The target is methylmalonyl-CoA epimerase from Virgibacillus.

Target sequence: MQNLAHIAIAVKSIEKALPFYTDLLGIPLKYTEIIPSEAIKAAFLQLGEVSIELMEPINATSTIQRFIDKRGEGIHHIAFEVAKLEKQLTKLSEAGVRLVDKQPRPGASGSQVAFIHPSAANGVLLELCQHNHTTGN

Starting minibinder: LALLRAAIRRGPLSAAEFARLFRAEGGRDQATFYEVFQEMFELLVPPPEPESDDEDDEDWIEVANATIRRSMYRDFWREFQRQ

Co-folded model of the target and the binder:
Amino acid sequence: MQNLAHIAIAVKSIEKALPFYTDLLGIPLKYTEIIPSEAIKAAFLQLGEVSIELMEPINATSTIQRFIDKRGEGIHHIAFEVAKLEKQLTKLSEAGVRLVDKQPRPGASGSQVAFIHPSAANGVLLELCQHNHTTGN
Amino acid sequence: LALLRAAIRRGPLSAAEFARLFRAEGGRDQATFYEVFQEMFELLVPPPEPESDDEDDEDWIEVANATIRRSMYRDFWREFQRQ
Repeated sequence: MQNLAHIAIAVKSIEKALPFYTDLLGIPLKYTEIIPSEAIKAAFLQLGEVSIELMEPINATSTIQRFIDKRGEGIHHIAFEVAKLEKQLTKLSEAGVRLVDKQPRPGASGSQVAFIHPSAANGVLLELCQHNHTTGN
Repeated sequence: LALLRAAIRRGPLSAAEFARLFRAEGGRDQATFYEVFQEMFELLVPPPEPESDDEDDEDWIEVANATIRRSMYRDFWREFQRQ
């Protein structure tokens, strides 16, 4: 593992949740974003090099609404930056770790990503991402 | 947007190439941009097959897939706005 990349948190309301982070914890808001077709609003907070993303469902079509309905508000996933994603996945697979993704998939900003099933991490969905693709695979 | 869709079927496009072709064919609105992006995403980033018929496995595949889709869409839309 190289770095903690980001923490995503499902919330019912960014308006109600945000003041705790910005006003009481002093974590600055970077920006907000709406993706209407995904029915999601997001707020991005910057804690050092780590991004904290609060995700609010706009309506019942949102996958975030389904997440909250089934699992409640809270951590949606945690992302780690890794140097050699394929090697890391091979190691996890050989150790019997249950993976959502056995192989890397394309992700944001030209990254490669893979998700680890929450059973390996005490109920937390983990994302591994590699941005520095200096070696193939 | 026929040329963009044809290009998507020939292979994955970078955010820059997608944005360039969308604009060149008169595309402007976010809803249409998202629709064509989703067509490409479904071809480029297919969800993994579940390892079991467990409903929990399918749920986490959906969560992971939607997470990737939103992250990639954000990059693609920002690149379009930048151009």

All structures and changes in binding described here were predicted, not measured.

The first variant made the edit Gln30→Glu in the binder's third helix, where the glutamine grazed target Ile34 and Pro36. Predicted affinity was about the same, and the starting sequence remained the working design. The glutamate formed a hydrogen bond to target Ser37, which perhaps offered little over bonding to water.

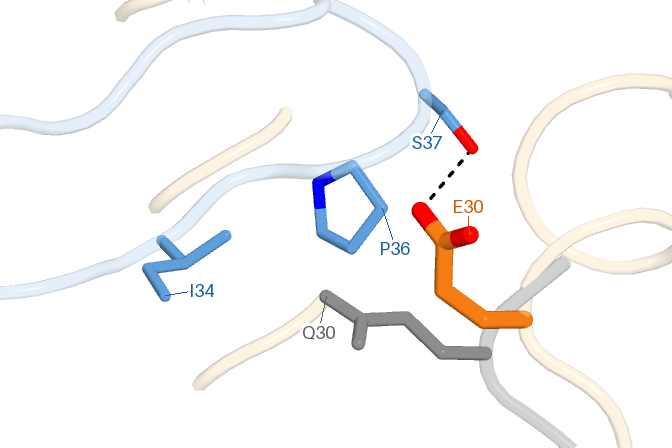
Gln30→Glu near target Ile34, Pro36 and Ser37, with the old side chain gray, the new one orange and target residues blue. Dashes in these pictures mark polar contacts in a single prediction; only those that persist from model to model count as bonds in the text.

Pro46→Tyr/Glu51→Ala/Trp60→Tyr/Met72→Leu altered a binder loop and the fourth helix. Pro46 had brushed target Arg105, Glu51 paired with Lys102, and Met72 rested on Gly107, while Trp60 lay against Phe67, Arg71, His117, Pro118 and Leu125. The variant scored far below the working design. Tyr46 gained contacts with target Arg105 and Pro106, and Leu72 stayed on Gly107, but Ala51 lost the salt bridge and Tyr60 no longer reached Phe67 or Leu125. The smaller ring may have left that hydrophobic patch underfilled, though no edit was isolated.

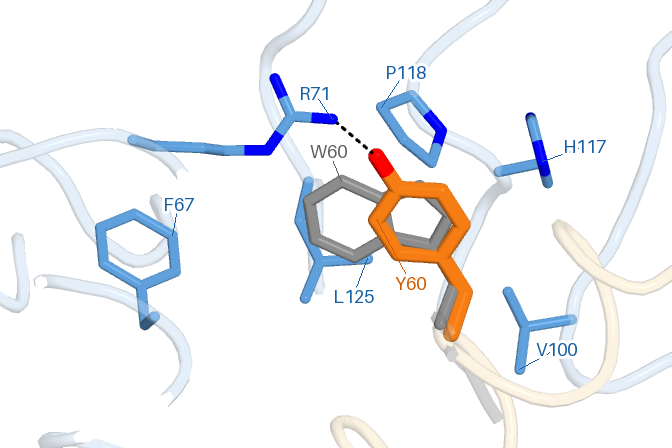
Trp60→Tyr among target Phe67, Arg71, His117, Pro118 and Leu125.

Asp75→Glu lengthened an acid in the fourth helix that touched target Ala108 and hydrogen-bonded to the backbone and side chain of Ser109. Computed binding went up, and the edit was carried forward. Glu75 kept only the backbone bond, while its binder neighbor Arg74 gained contacts with target Tyr31 and Ile35. The extra methylene may have let the helix sit more comfortably while still reaching Ser109.

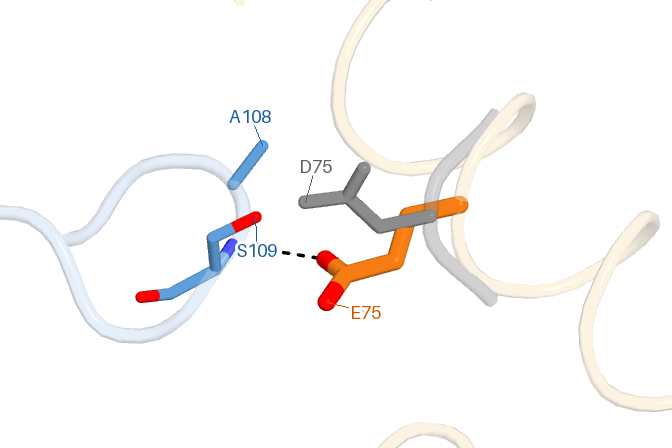
Asp75→Glu beside target Ala108 and Ser109.

Gln30→Glu was then tried on this new background, where the glutamine lightly touched target Pro36 and Ser37. The variant scored level with the working design and was not kept. The hydrogen bond to Ser37 appeared again, still with no evident benefit.

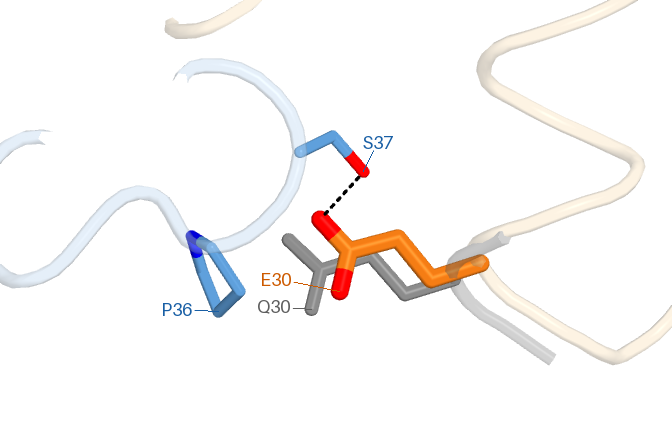
Gln30→Glu beside target Pro36 and Ser37.

Arg69→Thr replaced a fourth-helix arginine that lay against target Glu38 and formed a salt bridge with it. This was a much poorer predicted binder. Threonine hardly reached Glu38, and contacts with target Pro106, Val100 and Tyr31 were lost elsewhere. The long, positive side chain probably helped hold the whole binder in position.

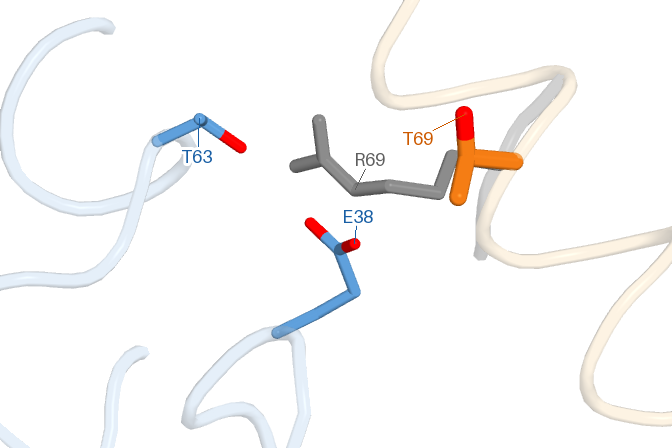
Arg69→Thr near target Glu38 and Thr63.

Tyr73→Phe removed the hydroxyl from a fourth-helix ring resting on target Ile35. Computed binding hardly moved, so the tyrosine stayed. Phenylalanine covered Ile35 too, suggesting that the ring mattered more than its hydroxyl.

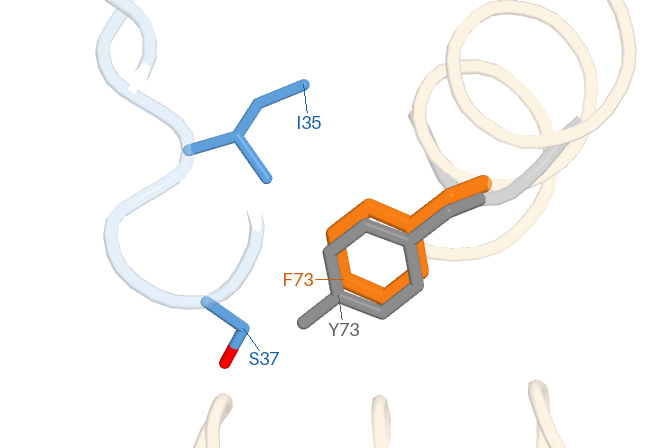
Tyr73→Phe near target Ile35 and Ser37.

The next variant combined Arg28→Ser/Gln30→Glu/Val45→Ser/Val63→Ile. Arg28, in a loop, had no lasting target contact, and Gln30 grazed target Pro36 and Ser37. Val45, in another loop, leaned on Arg105 and Pro106, and Val63, in the fourth helix, skimmed Phe67, His76 and Leu125. Predicted affinity was higher, and the variant became the working design. Ser45 hydrogen-bonded to target Arg105 through both backbone and side chain, and Glu30 bonded to Ser37. Ile63 made only light contacts and Ser28 no persistent ones. A polar partner for Arg105 was a plausible source of the gain, but this variant alone could not show that.

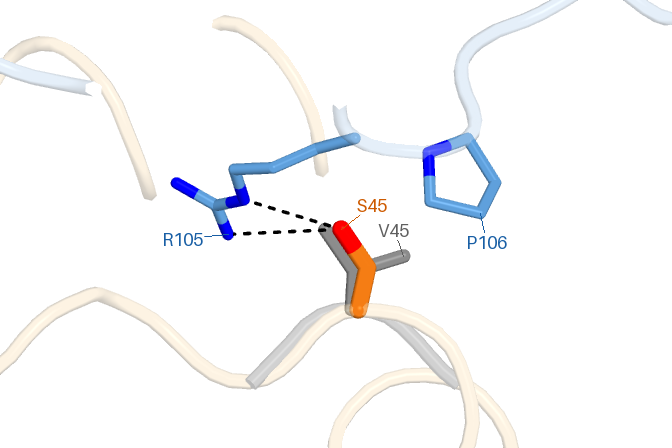
Val45→Ser beside target Arg105 and Pro106.

Met40→Tyr changed a third-helix residue that made no consistent contact with the target. The variant scored above the working design and replaced it. Tyrosine made no such contact either, so the interface did not explain the gain; an effect on the binder's own fold was possible.

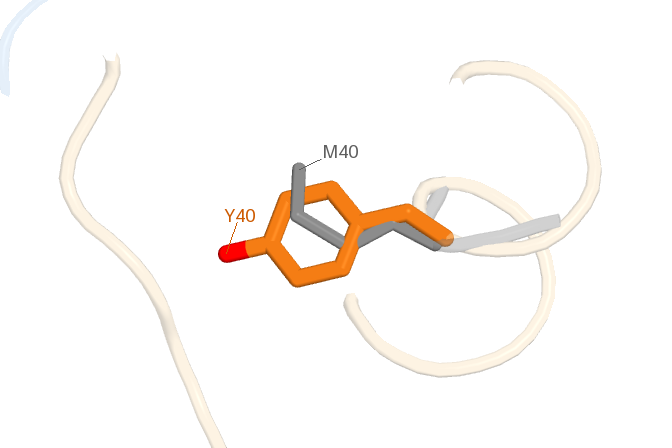
Met40→Tyr, with no target residue close enough to be drawn.

Asp57→Ser removed a fourth-helix acid that formed a salt bridge with target Arg98. Predicted affinity was essentially unchanged, and the aspartate was retained. Serine only brushed Arg98, so that charge pair apparently contributed little.

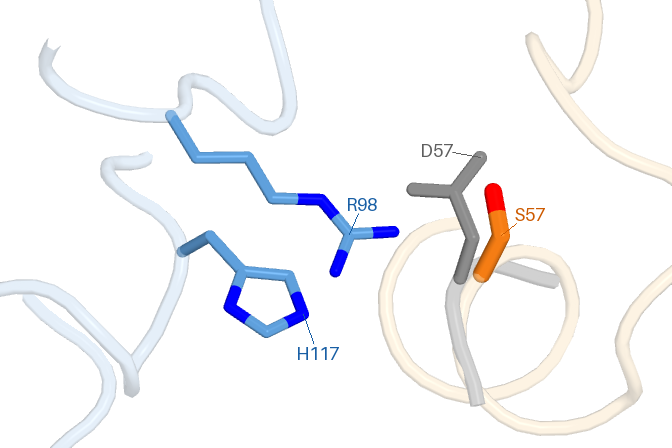
Asp57→Ser near target Arg98 and His117.

Glu75→Tyr put an aromatic ring in place of the acid bonded to the backbone of target Ser109. Computed binding went down. The tyrosine lay against Ala108 and Ser109 without that hydrogen bond, and binder Ser45 lost its hold on target Pro106. This loop of the target seemed to prefer a well-placed carboxylate to added bulk.

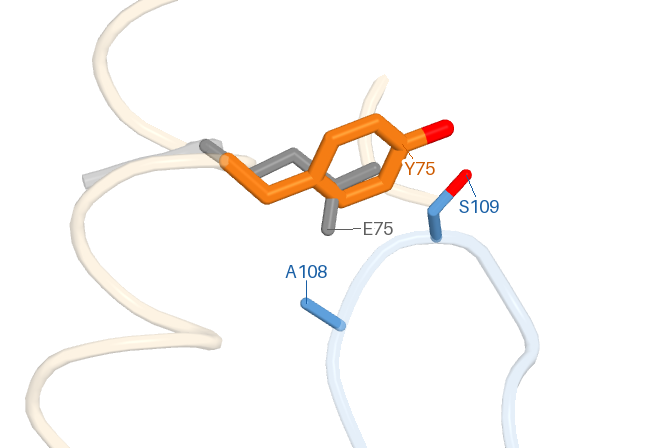
Glu75→Tyr beside target Ala108 and Ser109.

Ser45→Val restored the original loop residue. The serine had been hydrogen-bonding to target Arg105 and the backbone of Pro106, while also touching that proline. The variant was a poorer predicted binder, so Ser45 stayed. Valine touched both residues but bonded to neither. This reversal isolated the serine's contribution, which most likely came from its hydrogen bonds.

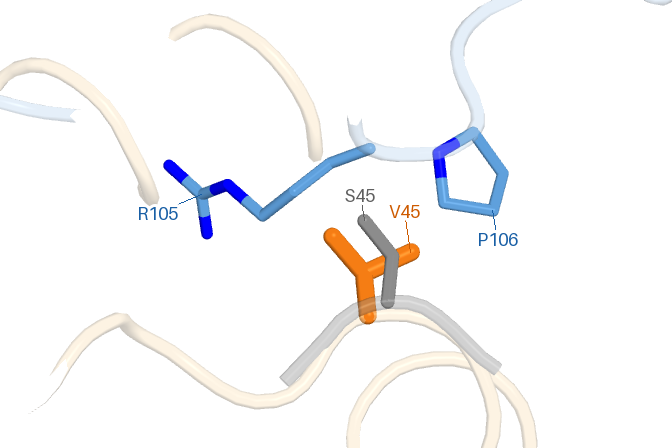
Ser45→Val beside target Arg105 and Pro106.

In Ser45→Met/Pro47→Gln/Glu51→Tyr/Asp57→Arg, the edits fell on the serine bonded to target Arg105 and Pro106, a loop proline grazing Arg105, and the acids paired with Lys102 and Arg98. Predicted affinity was far lower. Met45 made contact without hydrogen bonds, and Gln47 and Tyr51 found no stable partners. Arg57 bonded to the backbone of target Leu99 and Val100 but brought its positive charge close to Arg98. Lost polar contacts and charge repulsion may both have contributed.

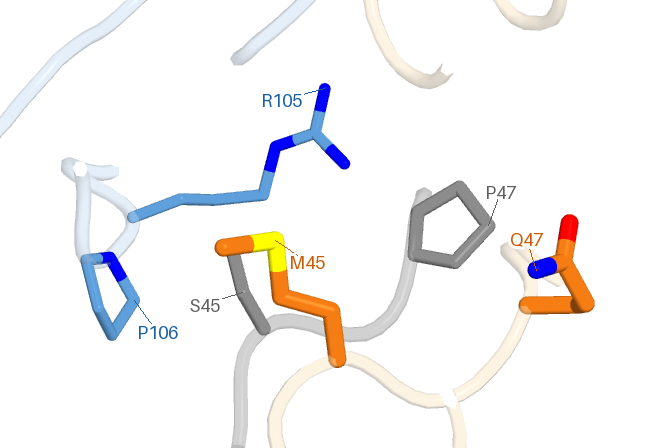
Ser45→Met/Pro47→Gln near target Arg105 and Pro106.

Asp56→Thr/Thr67→Ser/Arg69→Lys/Tyr73→Ser lay entirely in the fourth helix. Asp56 had paired with target Arg71 and hydrogen-bonded to His117, Thr67 touched Phe115, Arg69 paired with Glu38, and Tyr73 covered Ile35. Computed binding fell sharply. Lys69 preserved the salt bridge and Ser67 still met Phe115, but Thr56 lost the aspartate's bonds and Ser73 only skimmed Ile35 and Ser37. Binder Tyr34 also let go of target Glu38. The losses at positions 56 and 73 were likely causes, although their shares could not be separated.

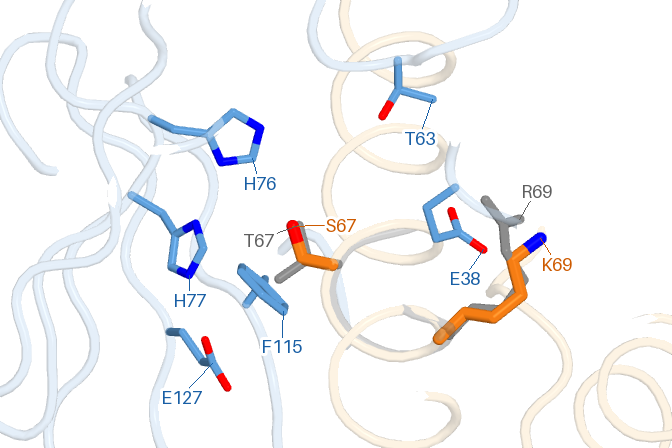
Thr67→Ser/Arg69→Lys near target Glu38, Thr63, His76, His77, Phe115 and Glu127.

Leu44→Met/Asp57→Leu/Asn65→Leu/Arg69→Phe involved a third-helix leucine on target Pro106 and the fourth-helix partners of Arg98, Arg105 and Glu38, respectively. The variant scored far below the working design. The binder shifted on the target: Met44 stayed on Pro106, Leu57 met Val100 and Pro118, and Leu65 met Arg105 and Phe115, while Phe69 had no lasting contact. The new hydrophobic contacts apparently could not replace the polar ones, and the loss of the Glu38 salt bridge echoed Arg69→Thr.

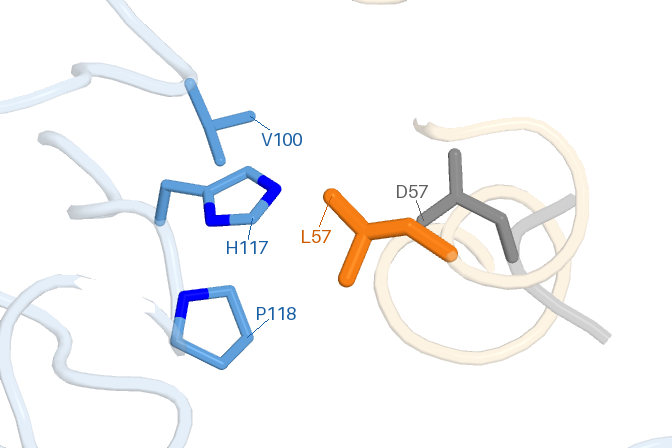
Asp57→Leu near target Val100, His117 and Pro118, with the old binder overlaid on the new pose.

Another variant carried Glu30→Lys/Leu44→Met/Pro48→Leu/Glu62→Pro. Glu30 had bonded to target Ser37, Leu44 touched Pro106, loop residue Pro48 brushed Val100, Asp101 and Arg105, and Glu62 paired with Arg66. Predicted affinity was much lower. Met44 kept its contact, but the other new residues touched the target only lightly, and binder Ser45 lost its bonds to target Arg105. Proline lacks a backbone amide hydrogen and may have disturbed the fourth helix, though no single edit could be blamed.

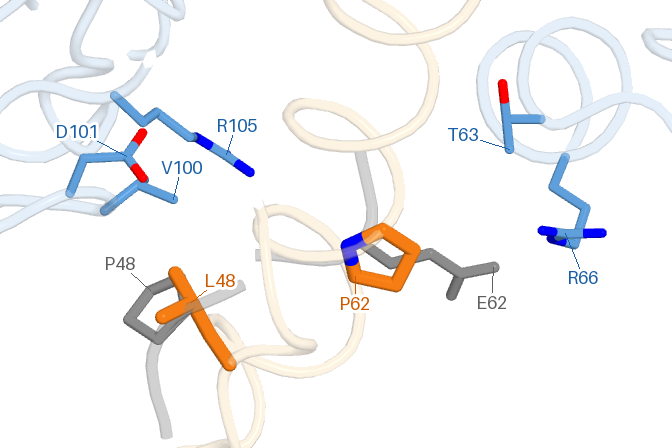
Pro48→Leu/Glu62→Pro near target Thr63, Arg66, Val100, Asp101 and Arg105.

Asp59→Met replaced the fourth-helix acid paired with target Lys70. Computed binding stayed about level, and the edit was not adopted. Methionine lay along target Arg66 and Lys70, and this nonpolar contact may have made up for the salt bridge.

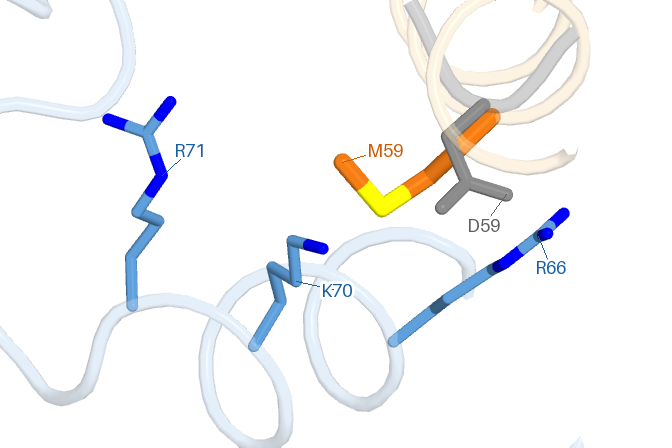
Asp59→Met near target Arg66, Lys70 and Arg71.

Leu44→Ile moved the branch point of the third-helix side chain resting on target Pro106. The variant scored on a par with the working design, which kept its leucine. Isoleucine touched Pro106 more lightly, suggesting that a snug fit here was not critical.

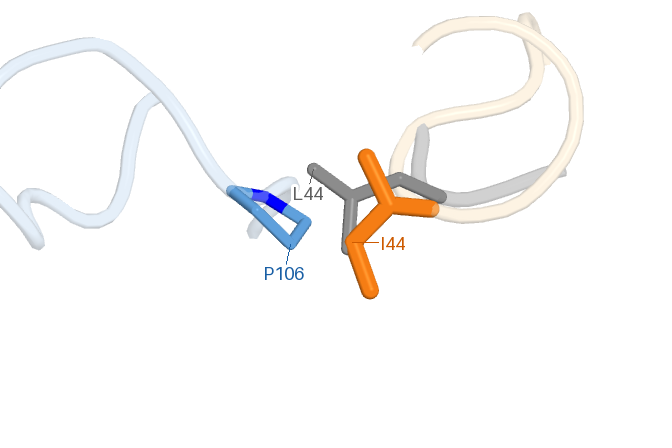
Leu44→Ile beside target Pro106.

The best design overall carried Arg28→Ser/Gln30→Glu/Met40→Tyr/Val45→Ser/Val63→Ile/Asp75→Glu. It was a far better predicted binder than the start, and its interface was modelled with confidence.

Final sequence: LALLRAAIRRGPLSAAEFARLFRAEGGSDEATFYEVFQEYFELLSPPPEPESDDEDDEDWIEIANATIRRSMYREFWREFQRQ

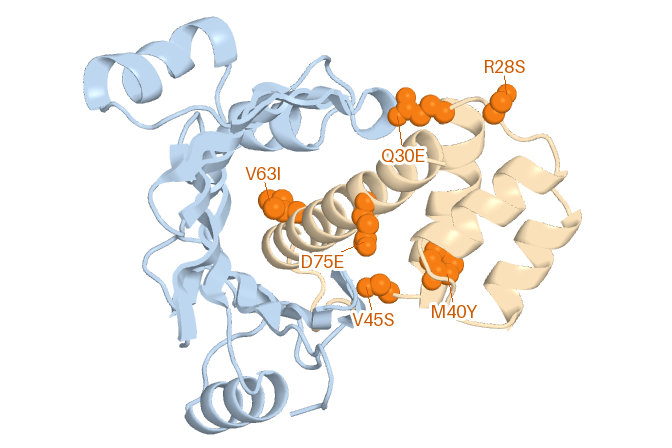
The final complex, with the target pale blue, the binder pale orange and the side chains that differ from the start as orange spheres.

The predictions favor a binder whose fourth helix carries most of the interface, supported by the third helix and the loop between them. Single edits gave the clearest preferences: a long, positive side chain at binder position 69 for target Glu38, a small hydrogen-bonding serine at 45 for Arg105 and Pro106, and glutamate, ahead of aspartate or tyrosine, at 75 for the Ser109 backbone. Tyrosine at 40 was also favored, for reasons the contacts did not reveal.

Less directly, the predictions support a large aromatic at binder position 60 for the target patch around Phe67, Pro118 and Leu125, either tyrosine or phenylalanine at 73 over Ile35, and acids at 51, 56 and 62 facing Lys102, Arg71 and Arg66. Binder positions 30, 44, 57 and 59 tolerated the single edits tried. The models argue against removing the charge at 69 or trading the hydrogen bonds at 45 and 75 for bulk. On the weaker evidence of combined edits, they also discourage a positive charge beside target Arg98 and a proline within the main binding helix.